# Fitting a minibinder to an SRPBCC family protein

How can a small helical protein grip a site that is mostly nonpolar? Burying oily side chains is favorable only if their shapes fit, and nearby polar groups still need partners or water.

Our target is an SRPBCC family protein from Planctomycetota, possibly one domain of it, and our binder has 68 residues. All structures here are computed, as is every judgment that binding rises, falls or holds; nothing is measured.

Target: MRIELEKNIAAPVETVFALATDFATMDKRISGVVRVEMLTEGPVGVGTRFSETRVTFGKEHAETMEVTAFEKNKRVGLLAGGCGCRYDSGFEFEPTESGTRVKLFIVATPQTLMARLMTPVGWLMKPTMRKMIEQDLEDLRIACEGKQAEAASA

Starting binder, our first working design: MSARARFAIFTFPLGYIFFREMMGNSPREAYEILRPLLRQAYSKSPEQRRAFREAMRAGREILRADEQ

Here is the predicted structure of the unmutated complex.
Amino acid sequence: MRIELEKNIAAPVETVFALATDFATMDKRISGVVRVEMLTEGPVGVGTRFSETRVTFGKEHAETMEVTAFEKNKRVGLLAGGCGCRYDSGFEFEPTESGTRVKLFIVATPQTLMARLMTPVGWLMKPTMRKMIEQDLEDLRIACEGKQAEAASA
Amino acid sequence: MSARARFAIFTFPLGYIFFREMMGNSPREAYEILRPLLRQAYSKSPEQRRAFREAMRAGREILRADEQ
């Protein structure tokens, strides 16, 4: 299963990348995240791990995320696992004349026979998952553009 | 019929197991979550709409039995 989304954000790539990769405070920007716990210390980079908790269908679910790729102002890759699946995701950042283009992908790969049998459930859930990630990107945009407007008024 | 449509009749039981066993929802909650998801997924053709109705008929039987 693959989800791809793109968002144009009216802020410099440095601002967008910094906010997109500030995992320690993401619960303050991303409305779908109720809590985050950093599992590693130090600057964000390859090997950074954190737990993010969301409410889905009325229940809290925590997922452990690991940074697998980190290219400042260009891209970050993330890995998670759950329900017998491997989830590979990433953000790519491209400067534009009007700001930044953010591309997001998520690829779910079944790792067990049970997860392969659950493929129809994955197809069923895809539109809901897409909407959730669309909201995450909108929340990021609002935060980035708010920070940019703040800087201009100073 | 697409591969997705050929598996429609099993999608409710698999989703029900997922929400009950992996997501922690009650029988009624799992049913009510799945109904709109299935409606959205199987709504674009008469064949899909028939698949949706059959899946929901079977789903009501599963819910009734589970709530006994």

## Q40E

Binder Gln40, in helix 2, grazes target Pro127. Is Q40E bad news for binding?

Result: Yes, very bad news, by prediction. The model cannot place the mutant reliably. A negative charge may be unwelcome here, though so faint a contact hardly explains the loss.

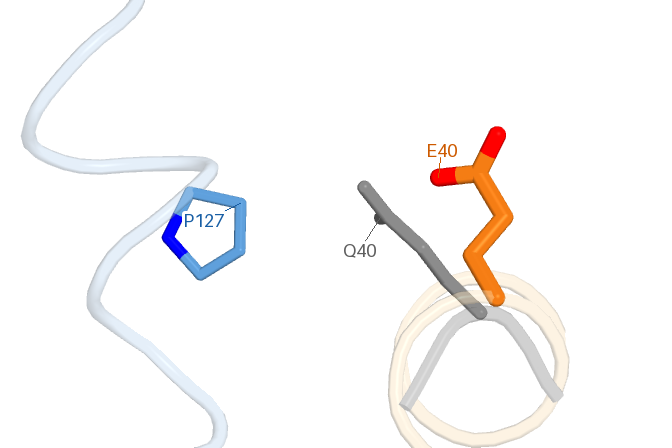
Q40E near target Pro127, overlaid on the earlier pose, with the old side chain gray, the new orange and target residues blue. These views use one predicted model apiece and draw its polar contacts as dashes; a bond that most other predictions lack is treated as absent in the text.

## P13A, F19L and M22Q

In binder helix 1, Pro13 has no steady contact, Phe19 rests on target Phe57 and Met125, and Met22 meets target Cys83. How does this mutant compare with the working design?

Result: It is predicted to bind better, and becomes the working design. Leu19 and Gln22 keep those partners, while binder Phe18 gains target Met118 and binder Leu37 gains target Met125. Removing proline may steady the helix, but no mutation can be credited alone.

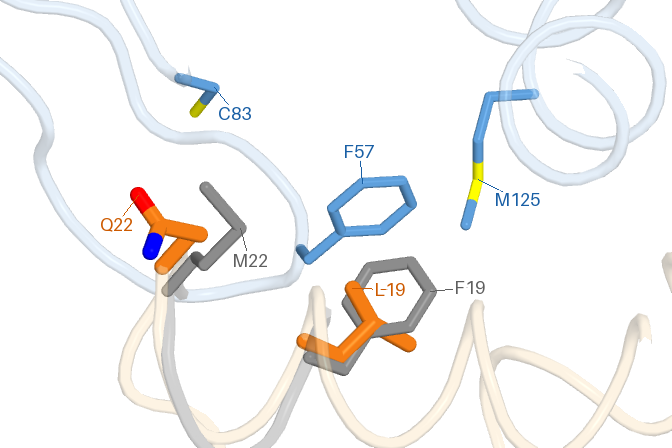
F19L and M22Q with target Phe57, Cys83 and Met125.

## L14F and L19M

Binder Leu14 lies against target Met118, and binder Leu19 against target Phe57 and Met125. Your verdict: tighter, looser or the same?

Result: Looser, the model says. Both replacements keep the same partners, so the contacts leave the loss unexplained.

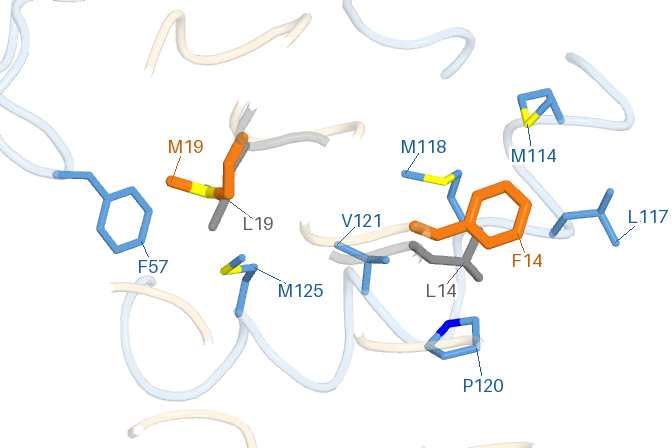
L14F and L19M with target Phe57, Met118 and Met125.

## Q22K and N25I

Binder Gln22 touches target Cys83, and Asn25, in the binder's loop, hydrogen-bonds to the backbone of target Phe57. Do these mutations improve or spoil binding?

Result: They are predicted to spoil it badly, leaving no dependable pose. Isoleucine's side chain cannot hydrogen-bond, and Lys22 may bring charge too near target Lys59.

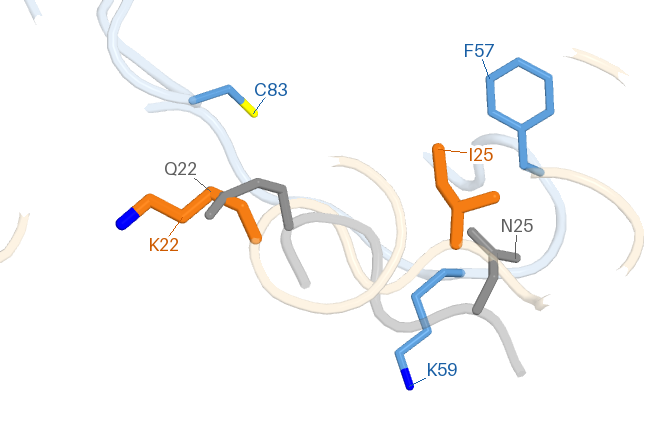
N25I and Q22K with target Phe57, Lys59 and Cys83.

## F7L, F18I and L38V

Binder Phe7 covers target Pro120, Phe18 spans target Cys83, Met118 and Val121, and Leu38 meets target Leu124. Is shrinking all three bad news?

Result: Yes, predicted binding falls steeply. Leu7 and Val38 keep their partners, but Ile18 and binder Gln22 both lose target Cys83, and binder Leu19 loses target Met125. The smaller side chains probably underfill the interface.

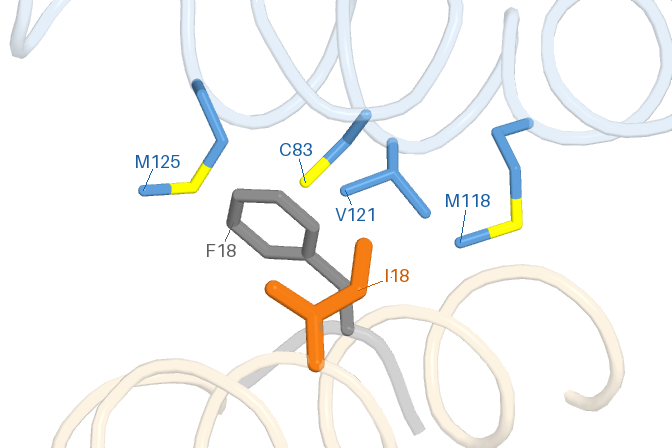
F18I with target Cys83, Met118, Val121 and Met125.

## F7I, L19A and A41L

Binder Phe7 sits on target Pro120, Leu19 bridges target Phe57 and Met125, and Ala41 skims target Leu124. How does this mutant compare?

Result: Its predicted binding is far worse, with no trustworthy pose. Alanine at 19 plausibly leaves a cavity, although the other mutations may contribute.

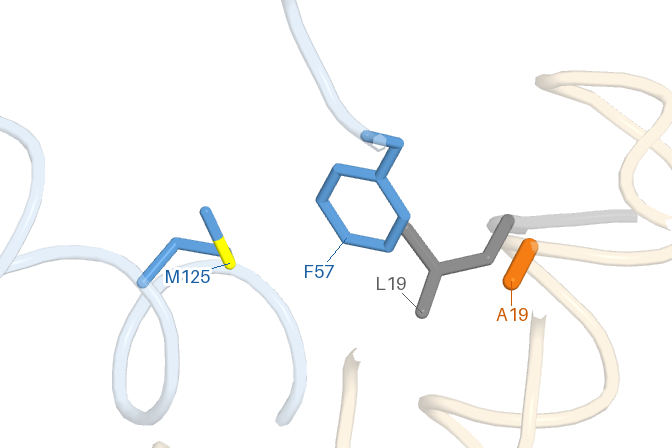
L19A with target Phe57 and Met125.

## M23F and L34F

Binder Met23 contacts target Thr56, Phe57 and His61, with a backbone hydrogen bond to the histidine. Binder Leu34 brushes target Leu124 and Met125. Tighter, looser or the same?

Result: Looser, as modelled. Phe23 keeps its neighbors but loses the hydrogen bond. Phe34 presses on target Val121, Leu124 and Met125, while binder Phe18, Leu19 and Leu37 each lose one of those partners. The added bulk seems to displace existing packing.

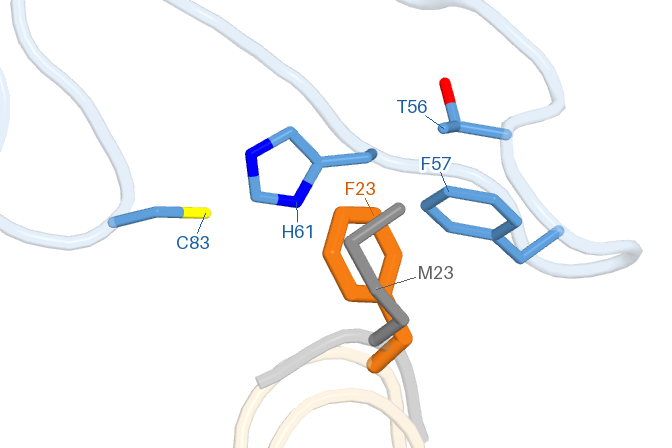
M23F with target Thr56, Phe57 and His61.

## L14V and L38V

Binder Leu14 meets target Met118, and binder Leu38 meets target Leu124. Do two valines improve or spoil binding?

Result: They spoil predicted binding severely. Both partners remain and Val14 adds target Val121, but binder Gln22 leaves target Cys83. Valine's shorter reach and weaker preference for helices may be responsible.

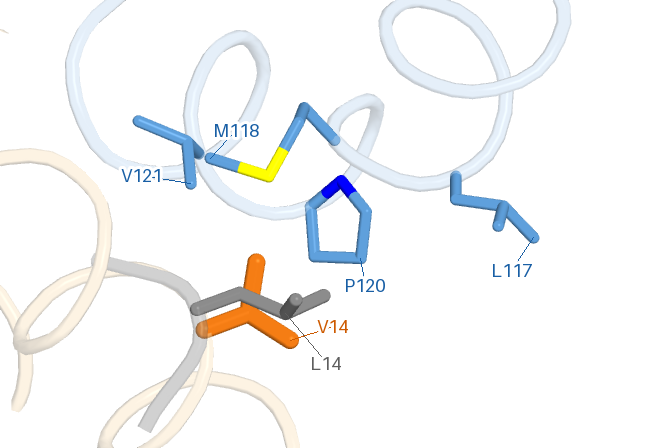
L14V with target Met118, Pro120 and Val121.

## L14E and E29T

Binder Leu14 rests on target Met118, while binder Glu29 forms a salt bridge with target Lys59. Is this pair bad news?

Result: Yes, the predicted loss is large, and the pose becomes uncertain. Glu14 would put charge against a nonpolar patch, while Thr29 cannot form the salt bridge.

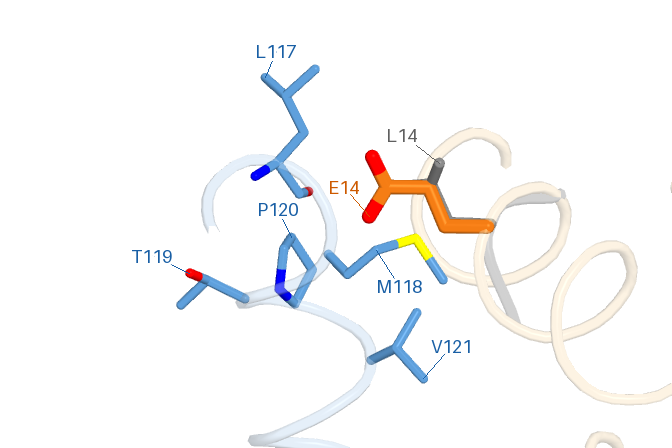
L14E overlaid on the earlier pose, with target Leu117, Met118, Pro120 and Val121.

## L14H, E29Y and L37K

Binder Leu14 touches target Met118, Glu29 pairs with target Lys59, and Leu37 covers target Leu124 and Met125. How does this mutant compare?

Result: It is expected to bind far worse. His14 and Lys37 keep their partners, and Lys37 adds a hydrogen bond to target Thr128. Tyr29 trades the salt bridge for contact with target Phe57, and binder Phe18, Leu19 and Gln22 each lose a partner. The new bond apparently cannot repay those losses.

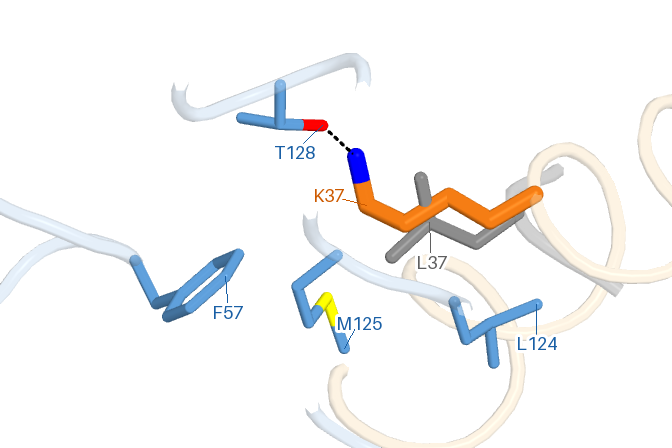
L37K with target Leu124, Met125 and Thr128.

## L14M and F18Y

Binder Leu14 adjoins target Met118, and binder Phe18 contacts target Cys83, Met118 and Val121. Tighter, looser or the same?

Result: Looser, by computation. Met14 adds target Leu117, but Tyr18 retains only target Met118, and binder Leu19 loses target Met125. The hydroxyl may suit this nonpolar spot poorly.

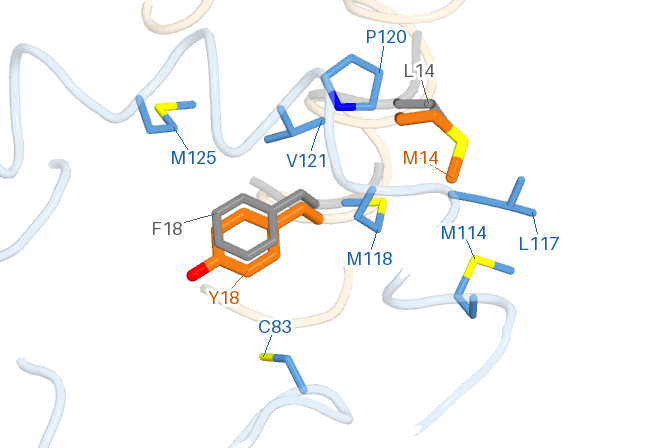
L14M and F18Y with target Cys83, Leu117, Met118 and Val121.

## F7I, T11I and N25Y

Binder Phe7 touches target Pro120, Thr11 touches target Pro120 and Leu124, and Asn25 bonds to target Phe57's backbone. Do these mutations improve or spoil binding?

Result: Seemingly neither; predicted binding is similar, and the working design stays. Ile7 loses steady contact and Ile11 keeps only target Pro120. Tyr25 lies against target Phe57, Lys59 and His61, hydrogen-bonding to that histidine and to target Thr56's backbone. Its gains may offset the losses, which extend to binder Phe18 and Leu19.

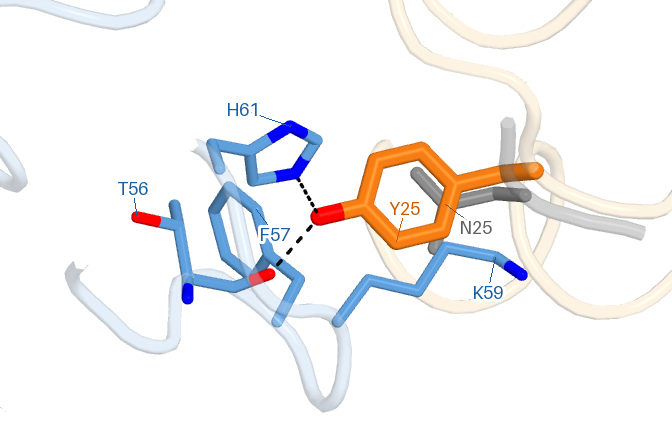
N25Y with target Thr56, Phe57, Lys59 and His61.

## G15A

Binder Gly15, in helix 1, only just reaches target Val121. Is adding a methyl group bad news?

Result: No, it is predicted to be good news, and G15A joins the working design. Ala15 settles against target Val121, and binder Tyr42 gains target Trp123. The methyl probably fills a small gap while stabilizing the helix.

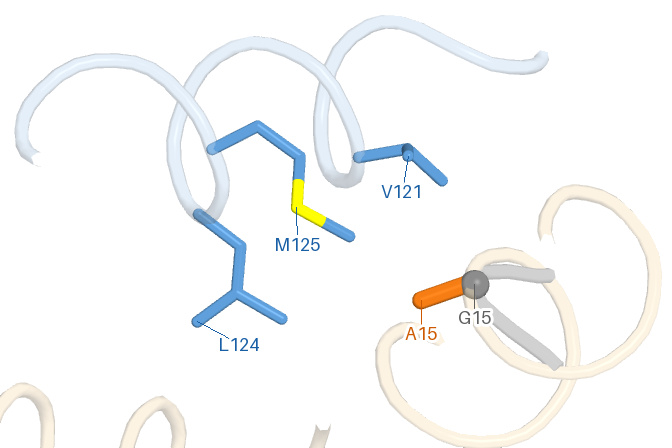
G15A with target Val121, Leu124 and Met125.

## F18L and I33V

Binder Phe18 now contacts target Cys83 and Val121, and binder Ile33 contacts target Phe57. How does this mutant compare?

Result: Modelled binding is worse. Val33 keeps its partner, but Leu18 only grazes its neighbors. Binder Leu14 loses target Pro120, and binder Met23 loses target Phe57. Leucine seems too small to replace the ring.

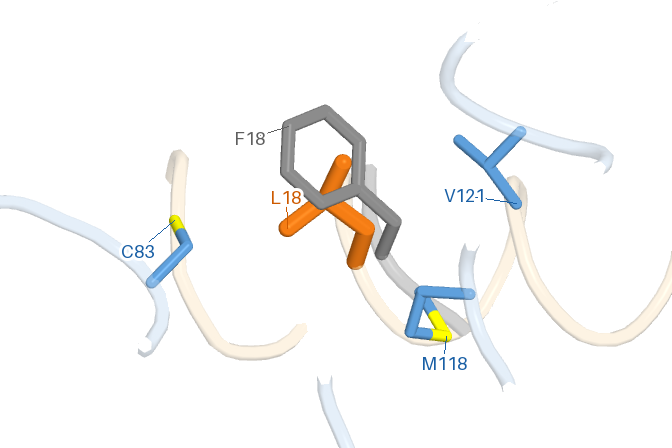
F18L with target Cys83, Met118 and Val121.

## Q40A and A41K

Binder Gln40 has no steady contact, and binder Ala41 now touches target Trp123. Tighter, looser or the same?

Result: Tighter, the model predicts, and both mutations enter the working design. Ala40 makes no lasting contact, Lys41 reaches target Trp123 and Leu124, and binder Thr11 gains target Trp123. Lysine's carbon chain may pack while its charge stays in water, though Ala40 could also help.

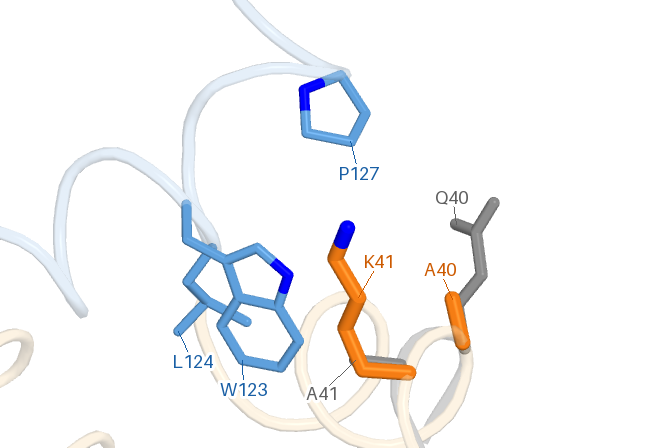
A41K and Q40A with target Trp123, Leu124 and Pro127.

## N25E and K41M

Binder Asn25 bonds to target Phe57's backbone, and binder Lys41 lies along target Trp123 and Leu124. Do these mutations improve or spoil binding?

Result: They spoil it greatly, by prediction. Met41 keeps both partners, while Glu25 touches target Phe57 without the hydrogen bond. Binder Thr11, Leu14 and Phe18 each lose a partner, though Phe18 gains another. The missing bond is a plausible cause, but is not isolated.

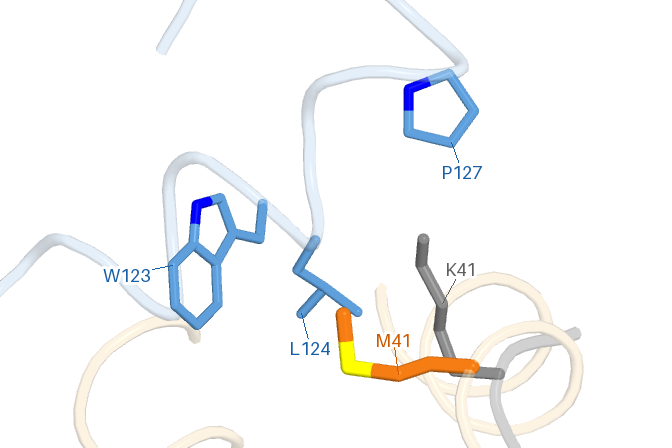
K41M with target Trp123, Leu124 and Pro127.

## What this target wants

The best design carries P13A, G15A, F19L, M22Q, Q40A and A41K. It has a confidently modelled interface and is predicted to bind far better than the start.

Its sequence: MSARARFAIFTFALAYIFLREQMGNSPREAYEILRPLLRAKYSKSPEQRRAFREAMRAGREILRADEQ

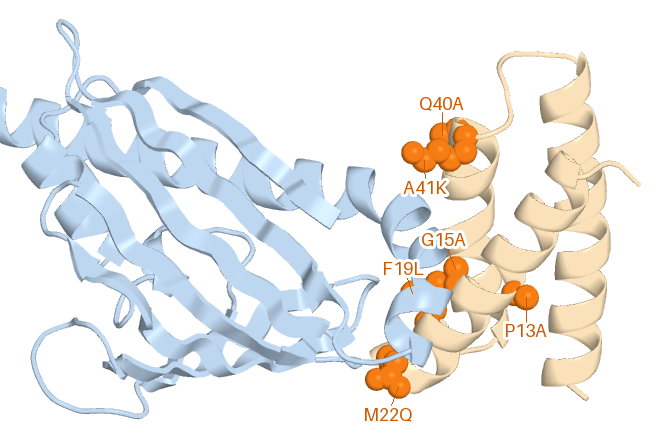
The final complex, with the target pale blue, the binder pale orange and side chains that differ from the start as orange spheres.

The predictions favor closely fitted nonpolar side chains against the target's helical stretch from Met118 to Met125: binder Leu14, Ala15, Phe18, Leu19 and Leu37. Around target Trp123, they favor binder Phe7, Thr11, Lys41 and Tyr42, although positions 7 and 11 tolerate isoleucine alongside N25Y.

Near target Phe57, they favor packing from binder Leu19, Met23 and Ile33, a hydrogen-bonding side chain at binder position 25, and a salt bridge from binder Glu29 to target Lys59. Binder Gln22 covers target Cys83.

They disfavor glutamate at binder position 40. Less certainly, since these mutations come in groups, they disfavor replacing binder Leu14 or Phe18, shortening Leu19 or Leu38, and crowding positions 23 and 34 with aromatic rings.